Tuning a nanobody against a bacterial DUF4160 protein

The target, a bacterial DUF4160 domain-containing protein: MPSLFQIGSYKVFFWSNENNEPIHVHISKGKPAANATKVWLTSGGGCVLANNNGKIPQKELNELLEIIAAQYFLICSEWKEHFCTEEIAYYC

The starting binder, a 116-residue nanobody (VHH): QLQLVESGGGLVQAGGSLRLSCTASGSTYNMGWFRQGPGKEREFVAVISSSGSLSYYVDSVKGRFTISRDNAKNTLYLQMNSLKSEDTAVYYCAASSKPYGAYDYWGKGTRVTVSS

A model of the two together, with the target as the first chain:
């Protein structure tokens, strides 16, 4: 499981076995969990919430989405390296 | 067109401090600092959310650098303490024009030189 970065008490990561999935990250408070909040990276250069199963308070979630979007290219680079791919699939 | 202008760069001895500023010509969302050292690729330094309440740093500057912003002045700051020769670089301000978008505006940079 690649952990991309930690922001306050939150970890941003993606699971190591998500081959051929559209690019996304998860957010968890503390330890990564199977029901972590999910965020799609978009083909237009930003991000959009897939679900908030981790029940992150909305104000904090909005701030985290801003930082994830700011780190767009770093996330894309780490995804390509981890899954050994030159092409990124996008859900949206 | 949004314009970003950095200032505050200069020559400083190792262990010293500098404060960089970046003034935006209008409102922005995310803002951040990047740097490019001699012979190196541009690297991420720090980012701050549009409200100023959340920030993130590259590991090599944690505890030494502080990013902040004054939205009334459309100004981003980087307080750099305990400077090392490895911090020598041109520092660039970056901003997003969209609430959940990647950086799409960049400044021309301000040079920081840390002498030993």
């Amino acid at each position: 499981m690649p952990s991309l970065f930690q922001i306050g008490s939150y970890k941003v990561f993606f699971w190591s076995n998500e081959n051929n999935e559209p690019i996304h990250v998860h957010i968890s408070k503390g330890k990564p969990a199977a029901n972590a909040t999910k965020v799609w990276l978009t083909s237009g250069g930003g991000c959009v919430l897939a679900n908030n199963n981790g029940k992150i308070p909305q104000k904090e979630l909005n701030e985290l989405l801003e930082i994830i979007a700011a780190q767009y290219f770093l996330i894309c680079s780490e995804w390509k390296e981890h899954f050994c791919t030159e092409e990124i699939a996008y859900y949206c | 067109q949004l314009q970003l202008v950095e200032s505050g760069g200069g020559l400083v001895q190792a262990g010293g401090s500098l404060r960089l500023s970046c003034t935006a010509s209008g409102s922005t969302y995310n803002m951040g600092w990047f740097r490019q050292g001699p012979g190196k690729e541009r690297e991420f330094v720090a980012v701050i959310s549009s409200s100023g309440s959340l920030s993130y740093y590259v590991d090599s500057v944690k505890g030494r650098f502080t990013i902040s912003r004054d939205n009334a002045k459309n100004t981003l700051y980087l307080q750099m303490n305990s400077l090392k020769s490895e911090d020598t670089a041109v520092y660039y301000c970056a901003a997003s024009s969209k609430p959940y978008g990647a950086y799409d505006y960049w400044g021309k940079g301000t040079r920081v030189t840390v002498s030993s």

The site centers on a helical stretch of the target, N62 to F73, where the acidic E63 and E66 sit beside the nonpolar I67 and A70. Target strand residues F5 to I7 and G45 to C47 flank it. Numbering runs sequentially along each chain and follows no antibody scheme. The structures here are computed, so every effect on binding is a prediction rather than a measurement.

Round 1 tries S49→T at the start of the binder's CDR2, and the variant should bind more tightly than the starting design. Serine hydrogen-bonds to target E63. Threonine keeps that bond and also packs against target E63, E66 and I67, so its extra methyl group probably fills a small gap against the helix. Elsewhere, binder V47 picks up target A70 and binder A102 picks up target G45, while binder N30 and L54 let go of target A70 and L64, respectively. This variant becomes the incumbent, the design that further mutations are built on.

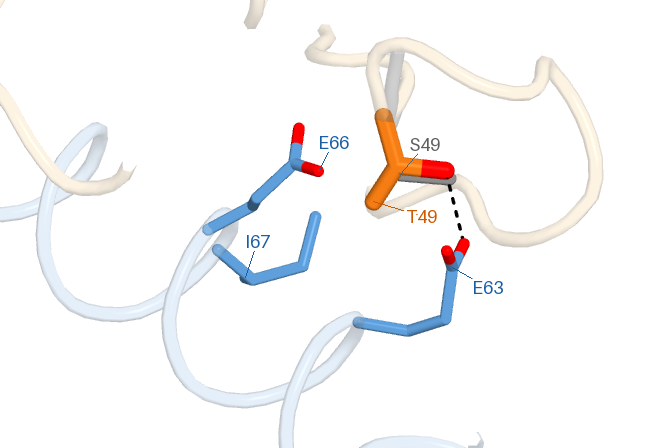
Binder S49→T beside target E63, E66 and I67, with the old side chain in gray, the new one in orange and target residues in blue. In every panel, a dashed line is a polar contact in that particular model; the text goes by what most predictions agree on, which may be fewer bonds.

Round 2 makes Y103→F in CDR3, and this variant is predicted to be as effective a binder as the incumbent. Either ring rests on target A70, which suggests the hydroxyl adds little. Binder Y56 also gains contact with target I67. The incumbent keeps its tyrosine.

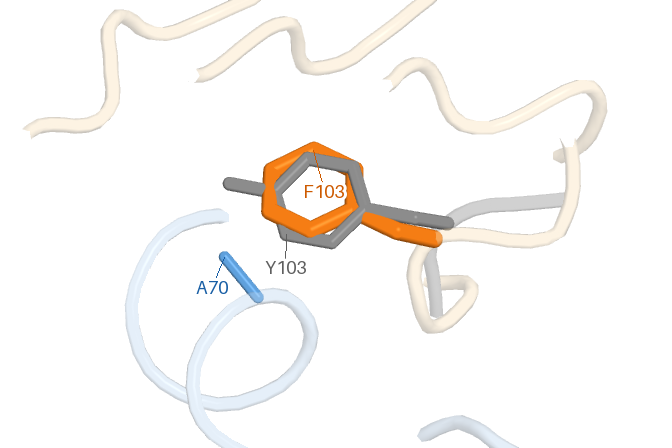
Binder Y103→F next to target A70.

Round 3 is Y56→Q, just past CDR2, and it is expected to undermine the interaction. In the incumbent, the tyrosine lies against target F5 and Q71. Glutamine still meets F5 but trades the packing on Q71 for a hydrogen bond, which apparently does not repay the loss of the ring's broad surface.

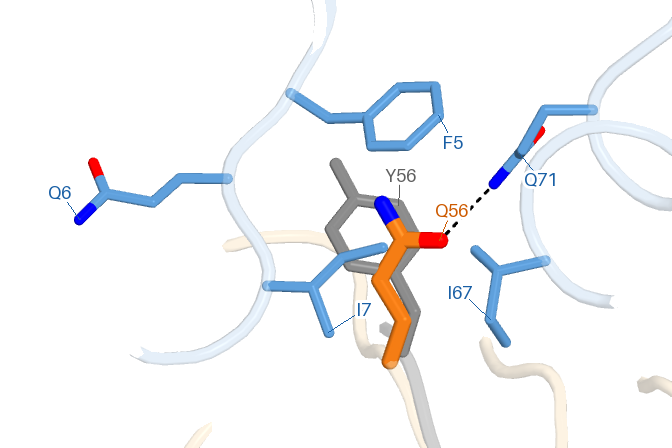
Binder Y56→Q with target F5, Q6, I7, I67 and Q71.

Round 4 tests S53→T in CDR2, which should bind as well as the incumbent. Both hydroxyls hydrogen-bond to target E63, and the added methyl finds no new packing here. Serine stays.

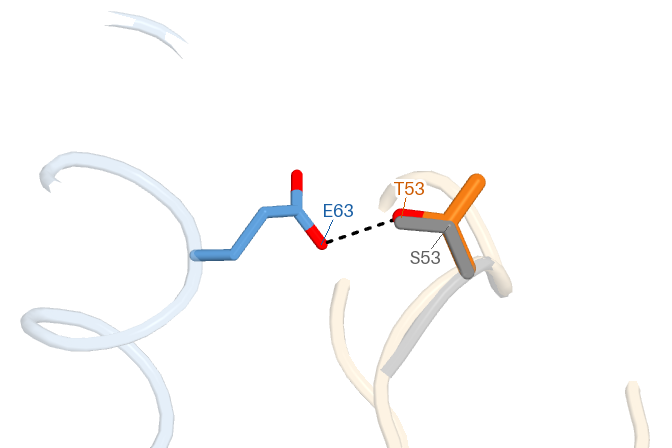
Binder S53→T beside target E63.

Round 5 tries Y56→K, modelled as an equally effective binder. Lysine keeps the packing against target F5 and Q71 and adds a hydrogen bond to Q71. Glutamine also bonded to that residue, so the likelier reason lysine holds up is that its long aliphatic stem stands in for the ring. The tie leaves tyrosine in place.

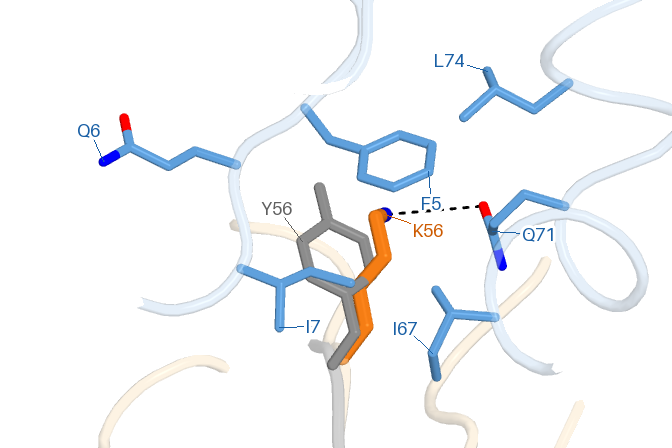
Binder Y56→K with target F5, Q6, I7, I67, Q71 and L74.

Round 6 moves to CDR1 with Y29→N, and the predicted interaction weakens. The tyrosine only grazes target E66, and asparagine makes no lasting contact, so the contacts don't really explain the loss. The ring may help shape the binder's own loops, but that is a guess.

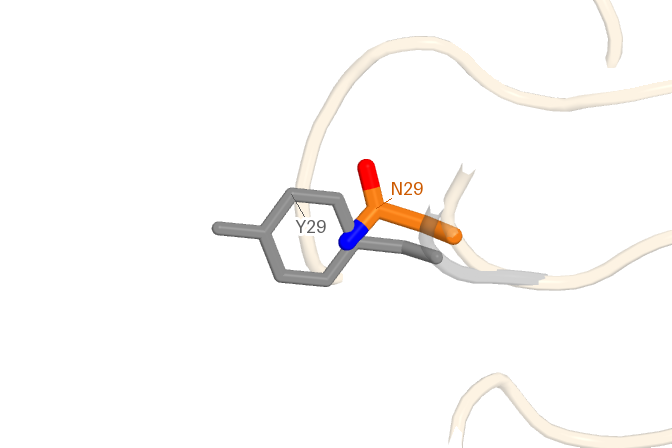
Binder Y29→N, with no target residue near enough to draw.

Round 7 makes T49→N, which should bind less tightly than the incumbent. Asparagine still packs against target E66 and I67, but its hydrogen bond goes to E66 and it gives up threonine's hold on E63. Its neighbors change too: binder S50 loses its backbone bond to target E66, binder S51 its bond to target E63, and binder V47 its contact with target A70. New packing by binder N30 and Y56 does not make up the difference. The larger amide seems to disturb the way CDR2 meets the glutamates.

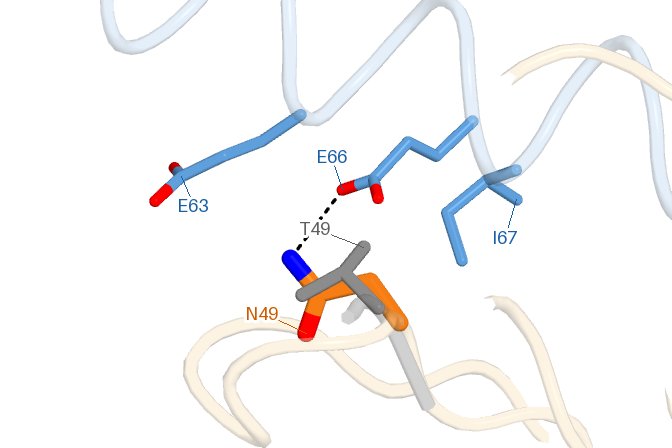
Binder T49→N with target E63, E66 and I67.

Round 8 tests Y103→M, computed to be just as good a binder as the incumbent. Methionine takes over the contact with target A70, so an aromatic ring appears optional there. Binder Y56 gains target I67 and binder T49 loses its hydrogen bond to target E63, with no clear net effect. The mutation is not kept.

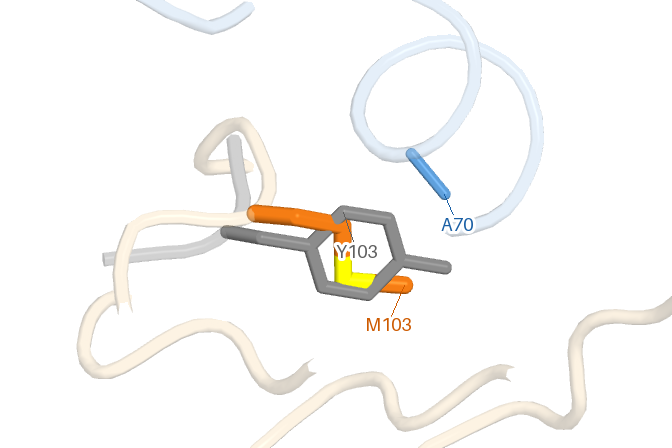
Binder Y103→M next to target A70.

Round 9 is T49→H, and the interaction is predicted to suffer. Histidine leaves target E63 and E66 and sits against I67 and A70, and the whole binder shifts. Binder V47 comes off target I67 and A70, binder F44 leaves target Q71, and binder F34 and F44 settle on target F73. The ring is probably too bulky for the space threonine occupies.

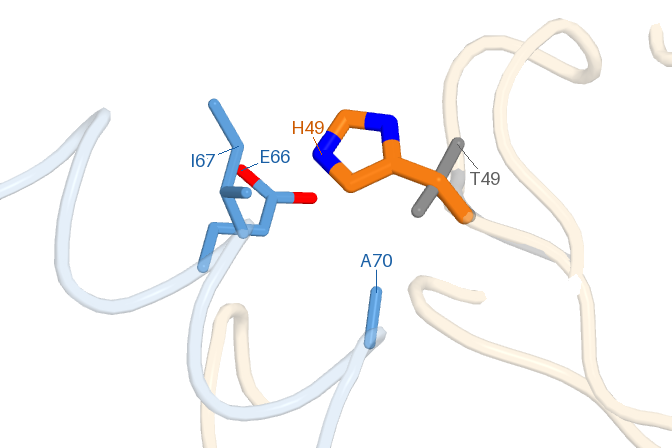
Binder T49→H with target E66, I67 and A70, the old binder superimposed on the new pose.

Round 10 tries Y56→V, which should hold the target less tightly than the incumbent does. Valine contacts target I7 and I67 in place of F5 and Q71. Hydrophobicity alone therefore seems insufficient. Tyrosine and lysine both pack across F5 and Q71, while glutamine and valine do not, which points to reach and packing surface as the requirement.

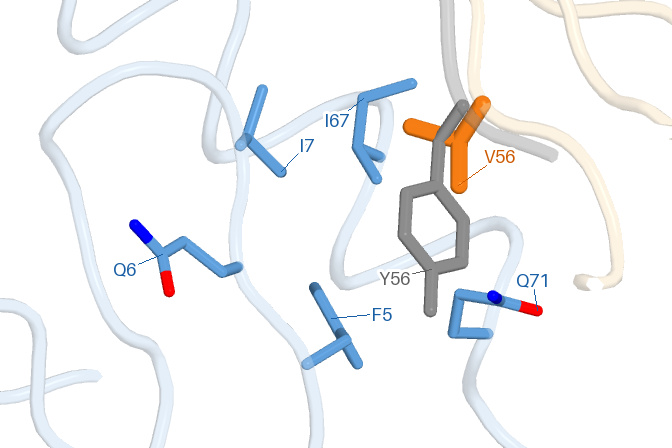
Binder Y56→V with target F5, Q6, I7, I67 and Q71.

Round 11 introduces T49→R, predicted to be a far weaker binder than the incumbent. Arginine forms salt bridges with target E63 and E66 and packs against E63 and I67, which looks attractive in isolation. However, binder F44 loses target Q71, binder V47 loses target I67, and binder S51 no longer bonds to target E63. New contacts appear around target A70 and F73, suggesting that the binder has to reseat itself to fit the long side chain.

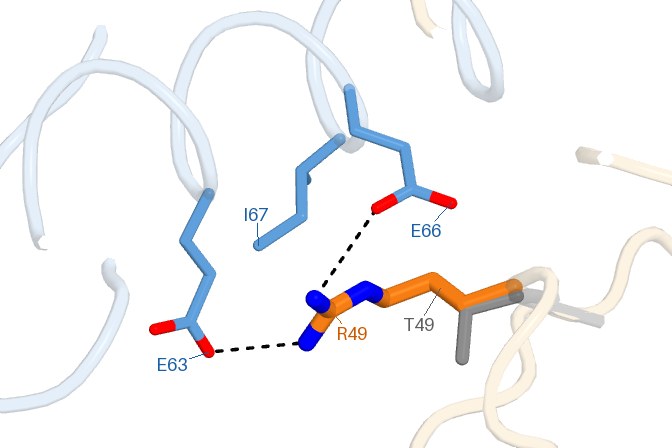
Binder T49→R with target E63, E66 and I67, the old binder overlaid on the new pose.

Round 12 makes T49→K, and the modelled interaction is severely undermined. Lysine retains threonine's packing partners and forms salt bridges to target E63 and E66, yet binder F44, V47 and S51 lose the same contacts as with arginine. At this position, size appears to matter more than complementary charge. Threonine stays.

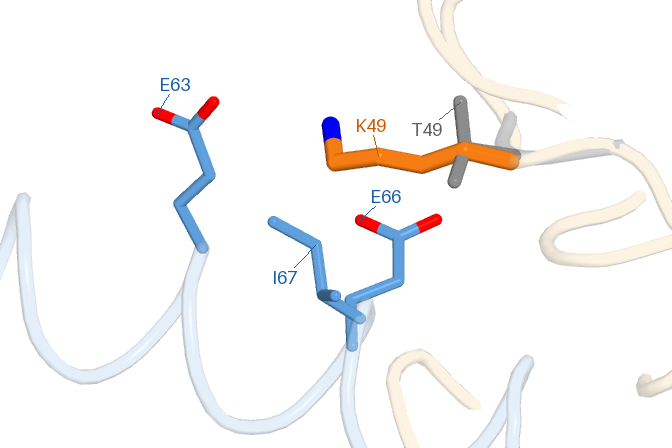
Binder T49→K with target E63, E66 and I67, the old binder overlaid on the new pose.

Round 13 tests S53→G, which should match the incumbent's binding. Glycine gives up the hydrogen bond to target E63 and hardly reaches that residue. The bond looks dispensable, perhaps because binder T49 and S51 already engage the same carboxylate. The incumbent is unchanged.

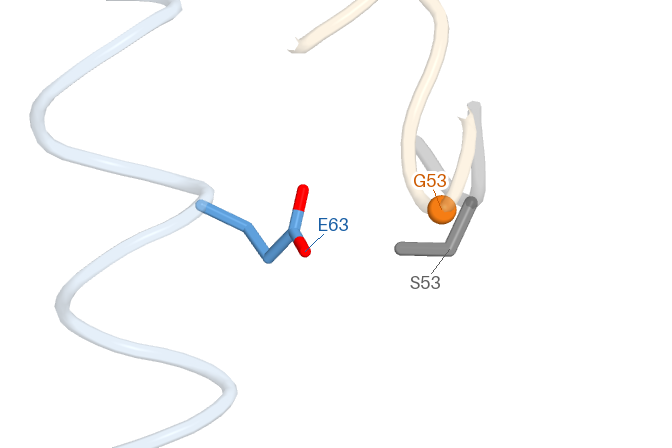
Binder S53→G beside target E63.

Round 14 makes G101→M in CDR3, and this variant is predicted to be a stronger binder than the incumbent. Glycine only brushes target G45, G46 and A69, whereas methionine packs against G45. A target glycine leaves its backbone exposed, and a flexible nonpolar side chain can plausibly cover that flat surface. The gain comes even though binder V47 loses its packing on target A70 and binder A102 its packing on target G45. The new incumbent carries both S49→T and G101→M.

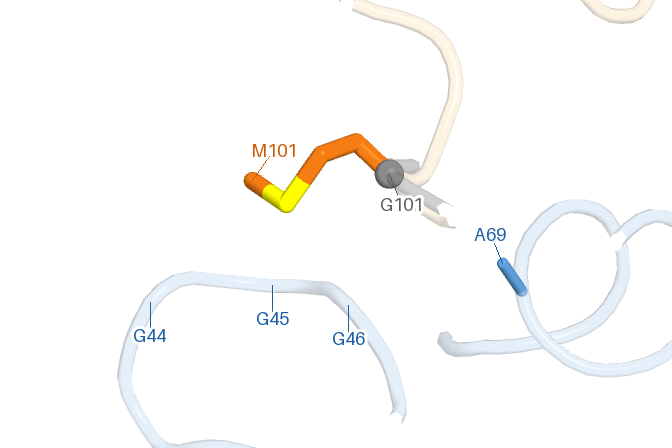
Binder G101→M with target G44, G45, G46 and A69.

Round 15 applies S53→G to this new incumbent, and the computed interaction is undisturbed. The hydrogen bond to target E63 again dwindles to a glancing contact, so it seems expendable in both backgrounds. Serine is retained.

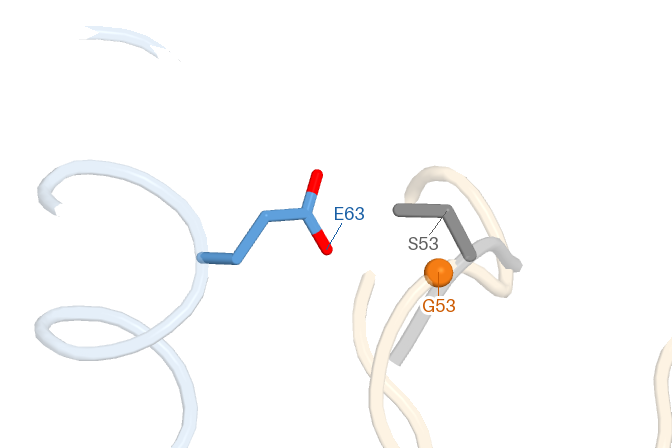
Binder S53→G shown with target E63.

Round 16 revisits Y103→F, which should bind about as tightly as the incumbent. Phenylalanine covers target A70 as tyrosine does, while binder N30 gains contact with target E66 and binder V47 regains target A70. These additions bring no clear benefit, and the mutation is not adopted.

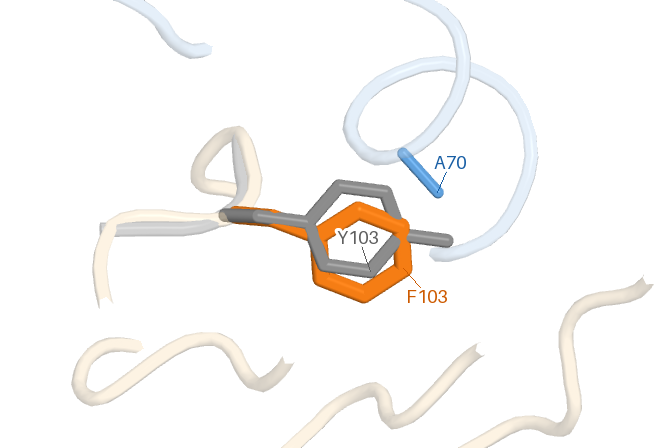
Binder Y103→F shown with target A70.

The best design overall is the one from round 14, with S49→T and G101→M. It is predicted to bind far better than the starting nanobody, and its interface is modelled with confidence.

Its sequence: QLQLVESGGGLVQAGGSLRLSCTASGSTYNMGWFRQGPGKEREFVAVITSSGSLSYYVDSVKGRFTISRDNAKNTLYLQMNSLKSEDTAVYYCAASSKPYMAYDYWGKGTRVTVSS

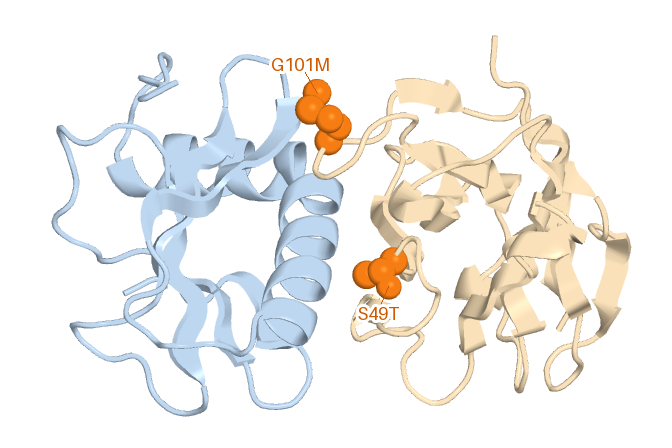
The whole final complex, with the target in pale blue, the binder in pale orange and the side chains from S49→T and G101→M as orange spheres.

Against this target, the predictions favor small hydroxyl side chains facing the helix's acidic patch. Binder T49, S51 and S53 hydrogen-bond to target E63, and binder S50 holds target E66 through both backbone and side chain. Threonine is the best residue tried at binder position 49, apparently because it adds packing without crowding its neighbors. Position 53 is forgiving and accepts serine, threonine or glycine.

Around that polar patch, the models favor packing. Binder V47 and L54 cover target I67, with L54 also reaching target I7, and binder F44 meets target Q71. In CDR3, binder Y100 and A102 pair backbone to backbone with target C47 and G45, while Y100 lies against target N62, L65 and E66, and A102 against target Y72 and F73. Those binder positions were not varied, so their preferences are untested. Among those that were, position 101 does better with methionine than glycine, position 56 prefers a side chain with reach such as tyrosine or lysine, and position 103 covers target A70 equally well with tyrosine, phenylalanine or methionine.

The predictions argue against glutamine or valine at binder position 56, and against asparagine at position 29, even though that position makes little direct contact. Above all, they disfavor the larger residues tried at position 49, especially arginine and lysine, whose salt bridges seem to come at the expense of the surrounding fit.